A minibinder for the type IV pilin of Haloarcula japonica

A tryptophan on a loop of this pilin is the landmark of the binding site, and the starting minibinder, 82 residues long, gathers around it. All structures and binding outcomes described here come from computation, not experiment.

Target sequence: MIALLLGSALVLGYVQYDTVFGSVQPTLTVENNDTTAYQLSAYTVESSEQAMYMNFEVTTRDGERRLKTLSQLVWPDGDRNVTFADDGVPIQQITVAPGETVTTTIDGWARGDVTVYLGEKISDNETHVYTRMRTCPRTGQKHSVTFKEDGGISGSSLCA

Starting binder sequence: MDEERRERFKRGLRELLKDLQAWARGEIPSLFEDEEDFEFLLQILKSALEFGDEEIRKEIKEVIEELISGDKLPDEFQSVLN

This is the structural model for those sequences.
């Protein structure tokens, strides 16, 4: 009886350990149903506070190079050529051609991290069109973005 | 952090609040095609309440209270007013 219980506990412990601590990294899926390419950038920070203090350099509609925070990028406003103005943040970028769907895992992520997503429409000017922020309590999110033929953008983000 | 970064944080939040009010007035396009998109905005506002000073916290709460009372935001944003 005791030996059987010990054997069962080891098997159950191994299975639970594997499922709890298994690789549940964030994934990003971008479906591009539009006629132009898009670039999605994923920034990984350790907290919502760090996300709120991020600085991005943008070219405004008036052609001025300016620093903007995440809060200033929630509503797209014709900003172009967004680059990160700080350092020490893992950044992962994908470019999705017309008609493509791309799925990737987000590298440099640890449990509790926050992911900031910025999307730019690639043309003669890289125009900012999309901003989201997501964190999940125990896992990475499954984040999906669809660029529609009519210019609309839809998406979802699920915790595992 | 330094004073300039903190001031940019506060200025950015004030601009976000102005944009939210403009959206509520129909002056700028909606970002909220479904209820899941409100979670993004809620996360930003809750973070700002935690790390902002009393002035910015009061400004956030005033705007959110007004928008909830006008049926422009779902009731889950009541948690911002706590």
């Amino acid at each position: 009886m005791i030996a059987l219980l010990l054997g069962s506990a080891l098997v159950l412990g191994y299975v639970q350990y594997d499922t709890v601590f298994g690789s549940v990294q964030p994934t990003l899926t971008v479906e591009n149903n539009d006629t132009t390419a898009y670039q999605l950038s994923a920034y990984t920070v350790e907290s919502s506070e760090q996300a709120m203090y991020m600085n991005f350099e943008v070219t405004t509609r008036d052609g001025e190079r300016r620093l903007k925070t995440l809060s200033q990028l929630v509503w797209p406003d014709g900003d172009r050529n967004v680059t990160f103005a700080d350092d020490g943040v893992p950044i992962q970028q994908i470019t999705v051609a017309p008609g493509e769907t791309v799925t990737t895992t987000i590298d440099g992520w640890a449990r509790g991290d926050v992911t900031v997503y910025l999307g730019e429409k690639i043309s003669d000017n890289e125009t900012h069109v999309y901003t989201r922020m997501r964190t999940c309590p125990r896992t990475g999110q499954k984040h999906s973005v669809t660029f529609k033929e009519d210019g609309g953008i839809s998406g979802s983000s699920l915790c595992a | 952090m330094d004073e300039e970064r903190r001031e940019r944080f506060k200025r950015g939040l004030r601009e976000l609040l102005k944009d939210l009010q403009a959206w509520a007035r129909g002056e700028i396009p909606s970002l909220f095609e479904d209820e899941e998109d409100f979670e993004f905005l809620l996360q930003i506002l809750k973070s700002a309440l935690e790390f902002g000073d009393e002035e910015i916290r009061k400004e956030i709460k005033e705007v959110i209270e007004e928008l909830i009372s006008g049926d422009k935001l779902p009731d889950e944003f009541q948690s911002v007013l706590n």

That tryptophan, target Trp75, is surrounded by the binder's first helix and the loop that follows. Nearby on the target are helical residues Met52, Tyr53, Ser71 and Val74, and a strand bearing Arg132, Met133 and Arg134. Every substitution is in the binder, and each step is compared with the working design, the best so far, initially the starting sequence.

Step 1. What follows from R5Y and L16I, both in the first helix?

Prediction: Affinity is computed to be far lower. Binder Arg5 hydrogen-bonds to the backbone of target Tyr53, lies against that residue and forms a salt bridge with Asp86. Tyr5 hydrogen-bonds to target Asn55 and Asp86 but has no charge to offer. Ile16 keeps the leucine's partners, so the missing arginine is the likelier cause.

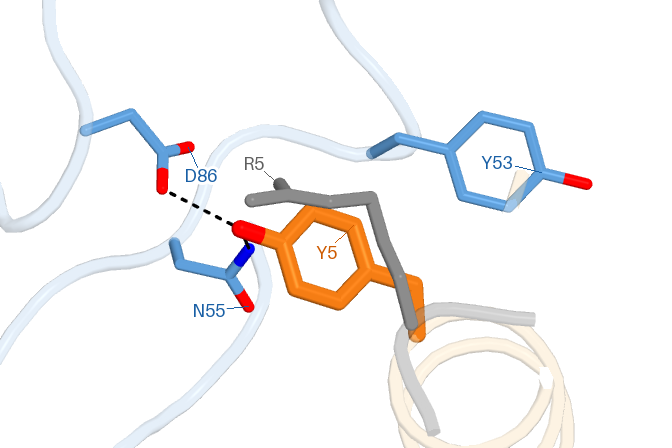
R5Y beside target Tyr53, Asn55 and Asp86, with the old side chain gray, the new one orange and target residues blue. Only one of the repeated predictions is pictured each time, with dashes for its possible hydrogen bonds; the text goes by what most predictions agree on, which may be fewer bonds.

Step 2. How do L16T in the first helix and F40H in the second fare?

Prediction: The variant is predicted to bind worse. Thr16 hydrogen-bonds to the backbone of target Ser71 but gives up the leucine's contact with Val74. His40 retains the phenylalanine's neighbors, target Val74, Thr131, Arg132 and Met133. Both substitutions bring polar atoms to a largely greasy surface, which may explain the decline.

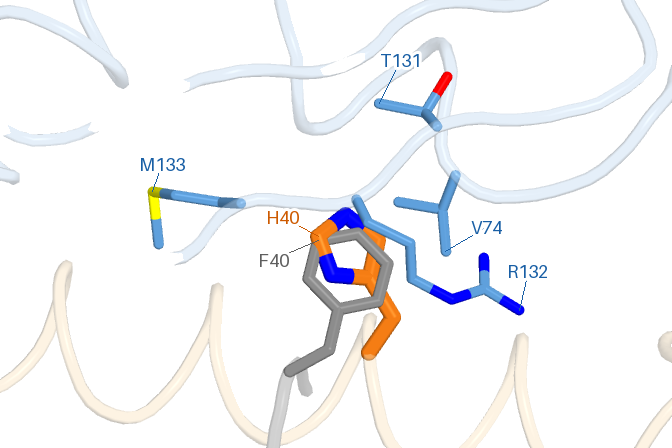
F40H with target Val74, Thr131, Arg132 and Met133.

Step 3. What about R8S in the first helix with F40E?

Prediction: Predicted affinity decreases sharply. Ser8 preserves the hydrogen bond to target Asn55 but cannot reach Leu67 as arginine does. Glu40 gains a salt bridge with target Arg134 and a bond to the Met133 backbone while letting go of Val74 and Thr131. The new polar contacts apparently fail to repay the lost packing.

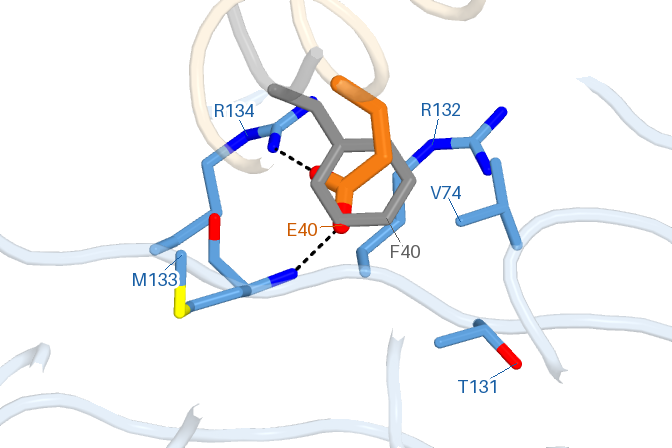
F40E with target Val74 and Thr131 through Arg134.

Step 4. What is the effect of L13H and W23L in the first helix?

Prediction: The pair is computed to be strongly unfavorable. Position 13 only grazes the target with either side chain. Binder Trp23 rests against target Trp75, whereas the smaller Leu23 hardly reaches it, and binder Leu16 slips off Val74 and Trp75. A looser enclosure of the tryptophan is a plausible cause.

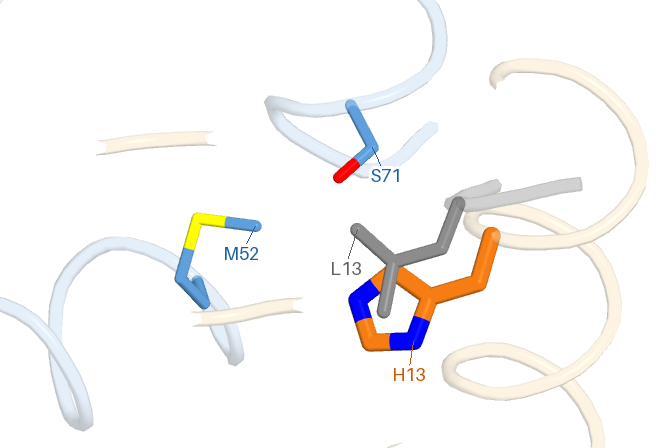
L13H near target Met52 and Ser71.

Step 5. How does the binder respond to R5E plus A48F in the second helix?

Prediction: Predicted affinity is much lower. Phe48 adds packing against target Met52 and Ser71, where alanine makes little contact. Glu5, however, holds none of the arginine's partners, and its negative charge would be expected to repel target Asp86.

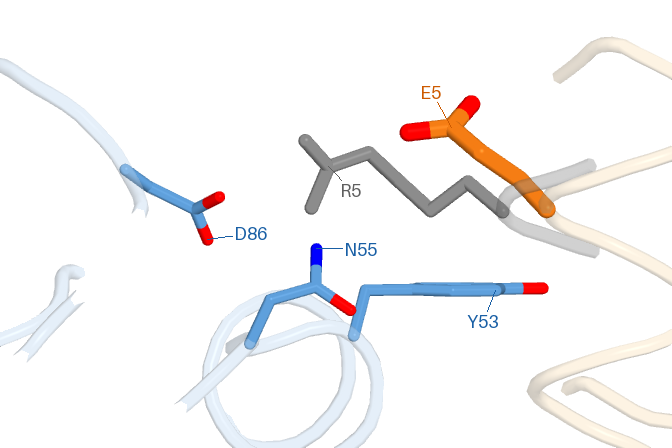
R5E with target Tyr53, Asn55 and Asp86.

Step 6. What comes of G12L in the first helix, P29I in the loop and F51L in the second helix?

Prediction: The result is far inferior by the score, and no reliable binding arrangement emerges. In the working design, Gly12 lies close to target Thr69, Ser71 and Gln72, the Pro29 backbone bonds to Trp75, and Phe51 meets Glu49. Leucine might crowd the glycine's space, or losing proline might loosen the loop, but there are no trustworthy new contacts to tell.

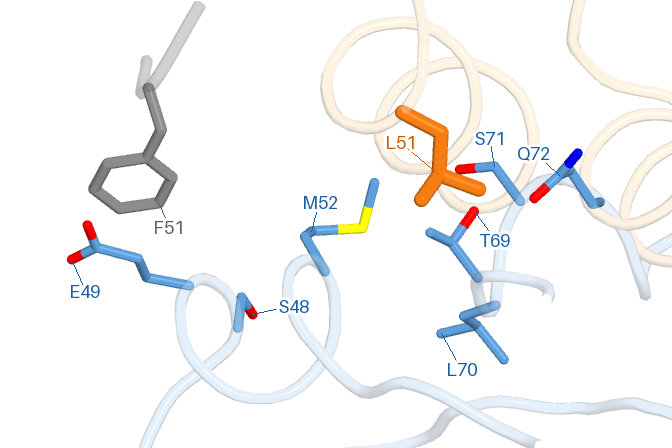
F51L, laid onto the working design's pose, with target Ser48, Glu49, Met52 and Thr69 through Gln72.

Step 7. What happens with E15F and E39F, one in each of the first two helices?

Prediction: The design is predicted to bind worse. Phe15 still touches target Gln72 but cannot make the glutamate's hydrogen bond. Phe39 forfeits a salt bridge with target Arg134 and finds no lasting partner. These polar groups seem poor matches for aromatic rings, and binder Trp23, Ile28 and Pro29 also lose hold of Trp75.

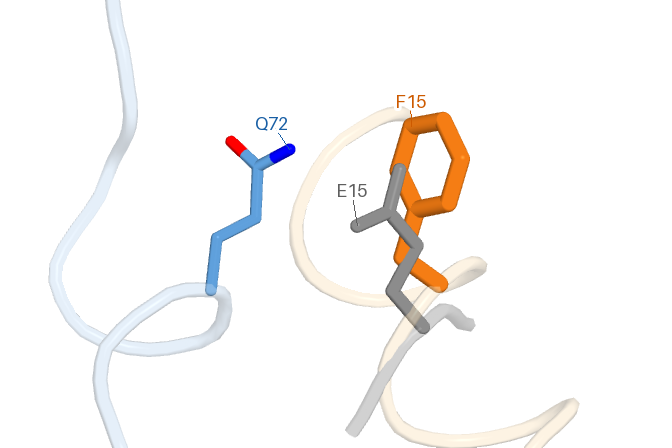
E15F beside target Gln72.

Step 8. Where do F9M, L16F and F51I leave the design?

Prediction: Predicted affinity is essentially unchanged. Met9 keeps target Tyr53 but loses Met52, and Phe16 covers Ser71, Val74 and Trp75 as leucine does. Ile51 extends from target Glu49 onto Met52 and Tyr53. Gains and losses may cancel, and the starting sequence remains the working design.

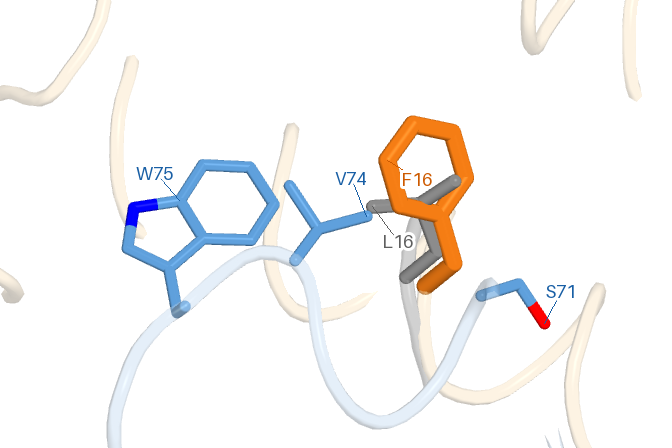
L16F with target Ser71, Val74 and Trp75.

Step 9. What do F40Y and F51W do in the second helix?

Prediction: Computed affinity decreases steeply. Tyr40 has the same partners as phenylalanine, and Trp51 stays on target Glu49 while adding a hydrogen bond to Ser48, so the local contacts do not explain the drop. Farther away, binder Asp19 and Trp23 leave Trp75, perhaps because the larger side chains shift the fit.

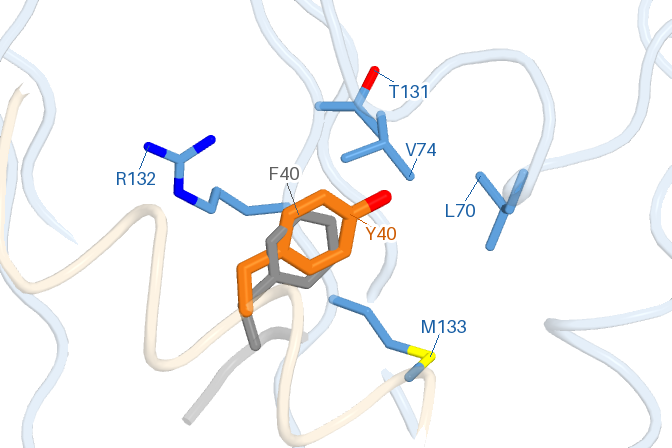
F40Y with target Leu70, Val74, Thr131, Arg132 and Met133.

Step 10. What do I44M and F51I do in that same helix?

Prediction: Predicted affinity increases, and this becomes the working design. Binder Ile44 touches only target Met52, while the longer, flexible Met44 also reaches Leu70, Ser71, Val74 and Met133. Ile51 again adds Met52 and Tyr53 to its contact with Glu49. Fuller coverage of this hydrophobic patch probably accounts for the gain, though the substitutions' shares cannot be separated.

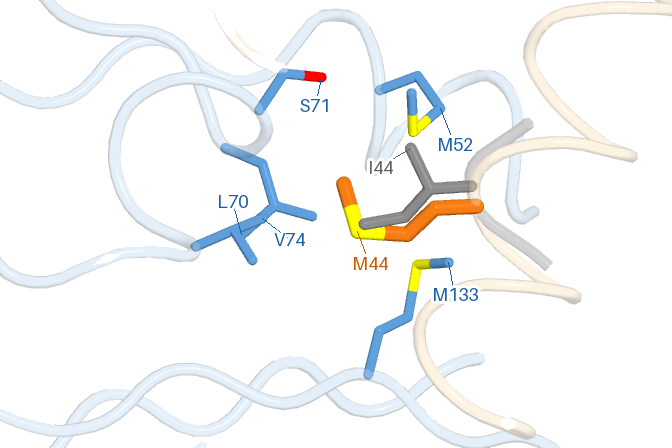
I44M with target Met52, Leu70, Ser71, Val74 and Met133.

Step 11. How do E36D and S47E in the second helix compare?

Prediction: The change is computed to be about neutral and is not kept. The shorter Asp36 loses the glutamate's bond to the target Ser157 backbone and barely reaches Ser156. Glu47 trades a hydrogen bond with target Ser48 for one with the Glu49 backbone and packs more widely, but the like charge of Glu49 may offset that.

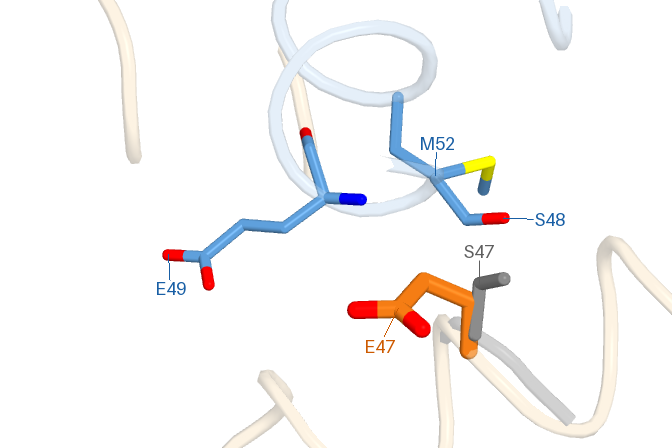
S47E with target Ser48, Glu49 and Met52.

Step 12. What results from R6K in the first helix with D37Q and Q43E in the second?

Prediction: The variant is predicted to bind better, and all three substitutions enter the working design. Lys6 drops a hydrogen bond to target Tyr53, and Gln37 drops a salt bridge to Arg132. Glu43 gives up the glutamine's bond to target Ser48 but pairs with both Arg132 and Arg134 and bonds to the Thr135 backbone. An acid suits these arginines, making it the likeliest contributor. Binder Phe32 also moves from Trp75 to Tyr130, Arg132 and Ile153.

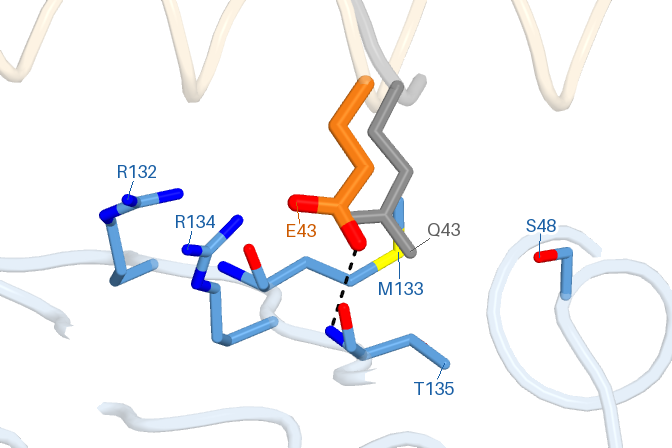
Q43E with target Ser48 and Arg132 through Thr135.

Step 13. What is the outcome of F9M with I56L in the third helix?

Prediction: Predicted affinity is far lower. Met9 still meets target Met52 and Tyr53, and position 56 has no stable target contact before or after. Binder Trp23 and Ile28 come away from Trp75, but the local contacts do not show why. F9M is also part of the neutral step 8, so its effect may depend on context, or Leu56 may disturb the fold.

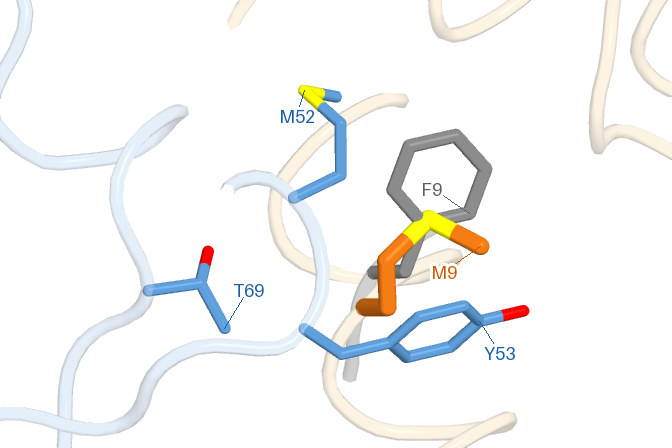
F9M with target Met52, Tyr53 and Thr69.

Step 14. How do R8N and R11E in the first helix turn out?

Prediction: They are computed to be unfavorable. Asn8 keeps the hydrogen bond to target Asn55, and position 11 has no persistent partner in either form. Binder Glu33, in the loop, loses its packing on target Lys148 and Gly152. The substitutions make the helix more negative, but their own contacts leave the result unexplained.

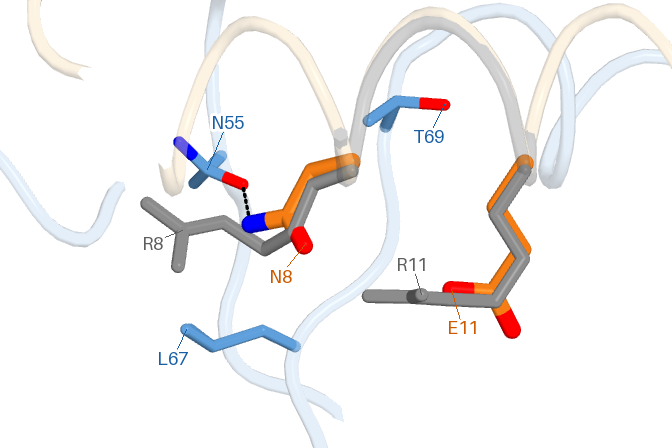
R8N and R11E with target Asn55, Leu67 and Thr69.

Step 15. What follows from L13G, L31F and F40I, spanning the first helix, loop and second helix?

Prediction: The variant is far inferior by the score, with no dependable model of the complex. Binder Leu31 ordinarily sits on target Val74 and Trp75, and Phe40 links Val74 to the strand. Reshaping both could spoil that fit, while glycine could weaken the first helix. These remain conjectures.

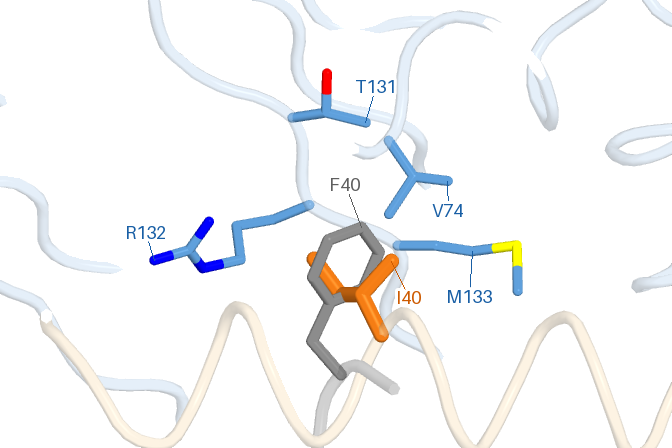
F40I with target Val74, Thr131, Arg132 and Met133.

Step 16. What is the effect of R5K and D19T in the first helix with E43Q in the second?

Prediction: Predicted affinity decreases. Lys5 keeps the salt bridge to target Asp86 but loses Tyr53, and Thr19 stays on Trp75 as aspartate does. Uncharged Gln43 loses the bridges to Arg132 and Arg134 and only brushes the target. This agrees with a role for the acid in step 12, without isolating it.

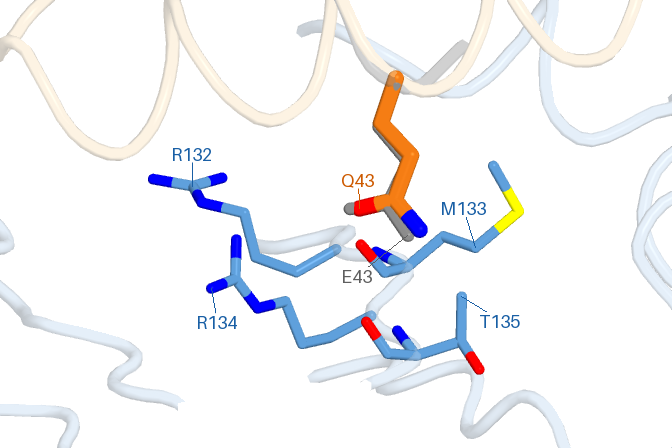
E43Q with target Arg132, Met133, Arg134 and Thr135.

The best design overall comes from step 12 and carries R6K, D37Q, Q43E, I44M and F51I. It is predicted to bind better than the start, with a confidently modelled interface.

Final binder sequence: MDEERKERFKRGLRELLKDLQAWARGEIPSLFEDEEQFEFLLEMLKSALEIGDEEIRKEIKEVIEELISGDKLPDEFQSVLN

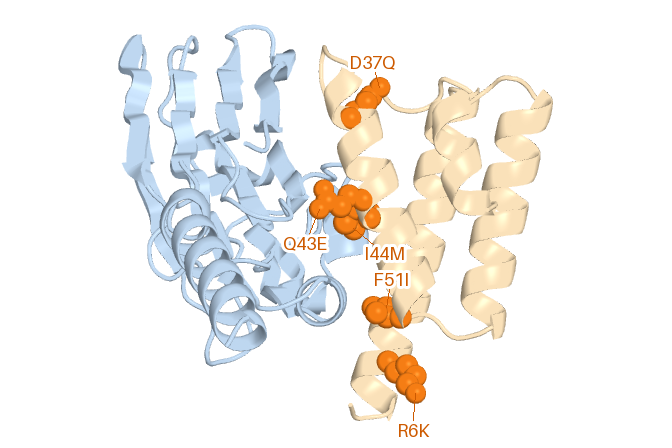
The final complex, with the target pale blue, the binder pale orange and side chains that differ from the start as orange spheres.

The predictions favor a binder that encloses target Trp75 with hydrophobic side chains, including Leu16, Leu20, Trp23, Ile28 and Leu31. Many lower-ranked variants lose the Trp23 contact. Over the patch around target Met52, Tyr53, Val74 and Met133, they favor phenylalanine at binder positions 9 and 40, a long flexible methionine at 44 and a compact isoleucine at 51.

Around this core, they favor complementary polar groups: binder Arg5 for target Asp86 and the Tyr53 backbone, Arg8 for Asn55, Glu15 for Gln72, and Glu43 for Arg132 and Arg134. They argue against replacing Arg5 or Phe40, shortening Arg8, shrinking Trp23, putting tryptophan at 51 or exchanging partnered acids for aromatic rings. Because every step combines substitutions, each of these preferences is an inference.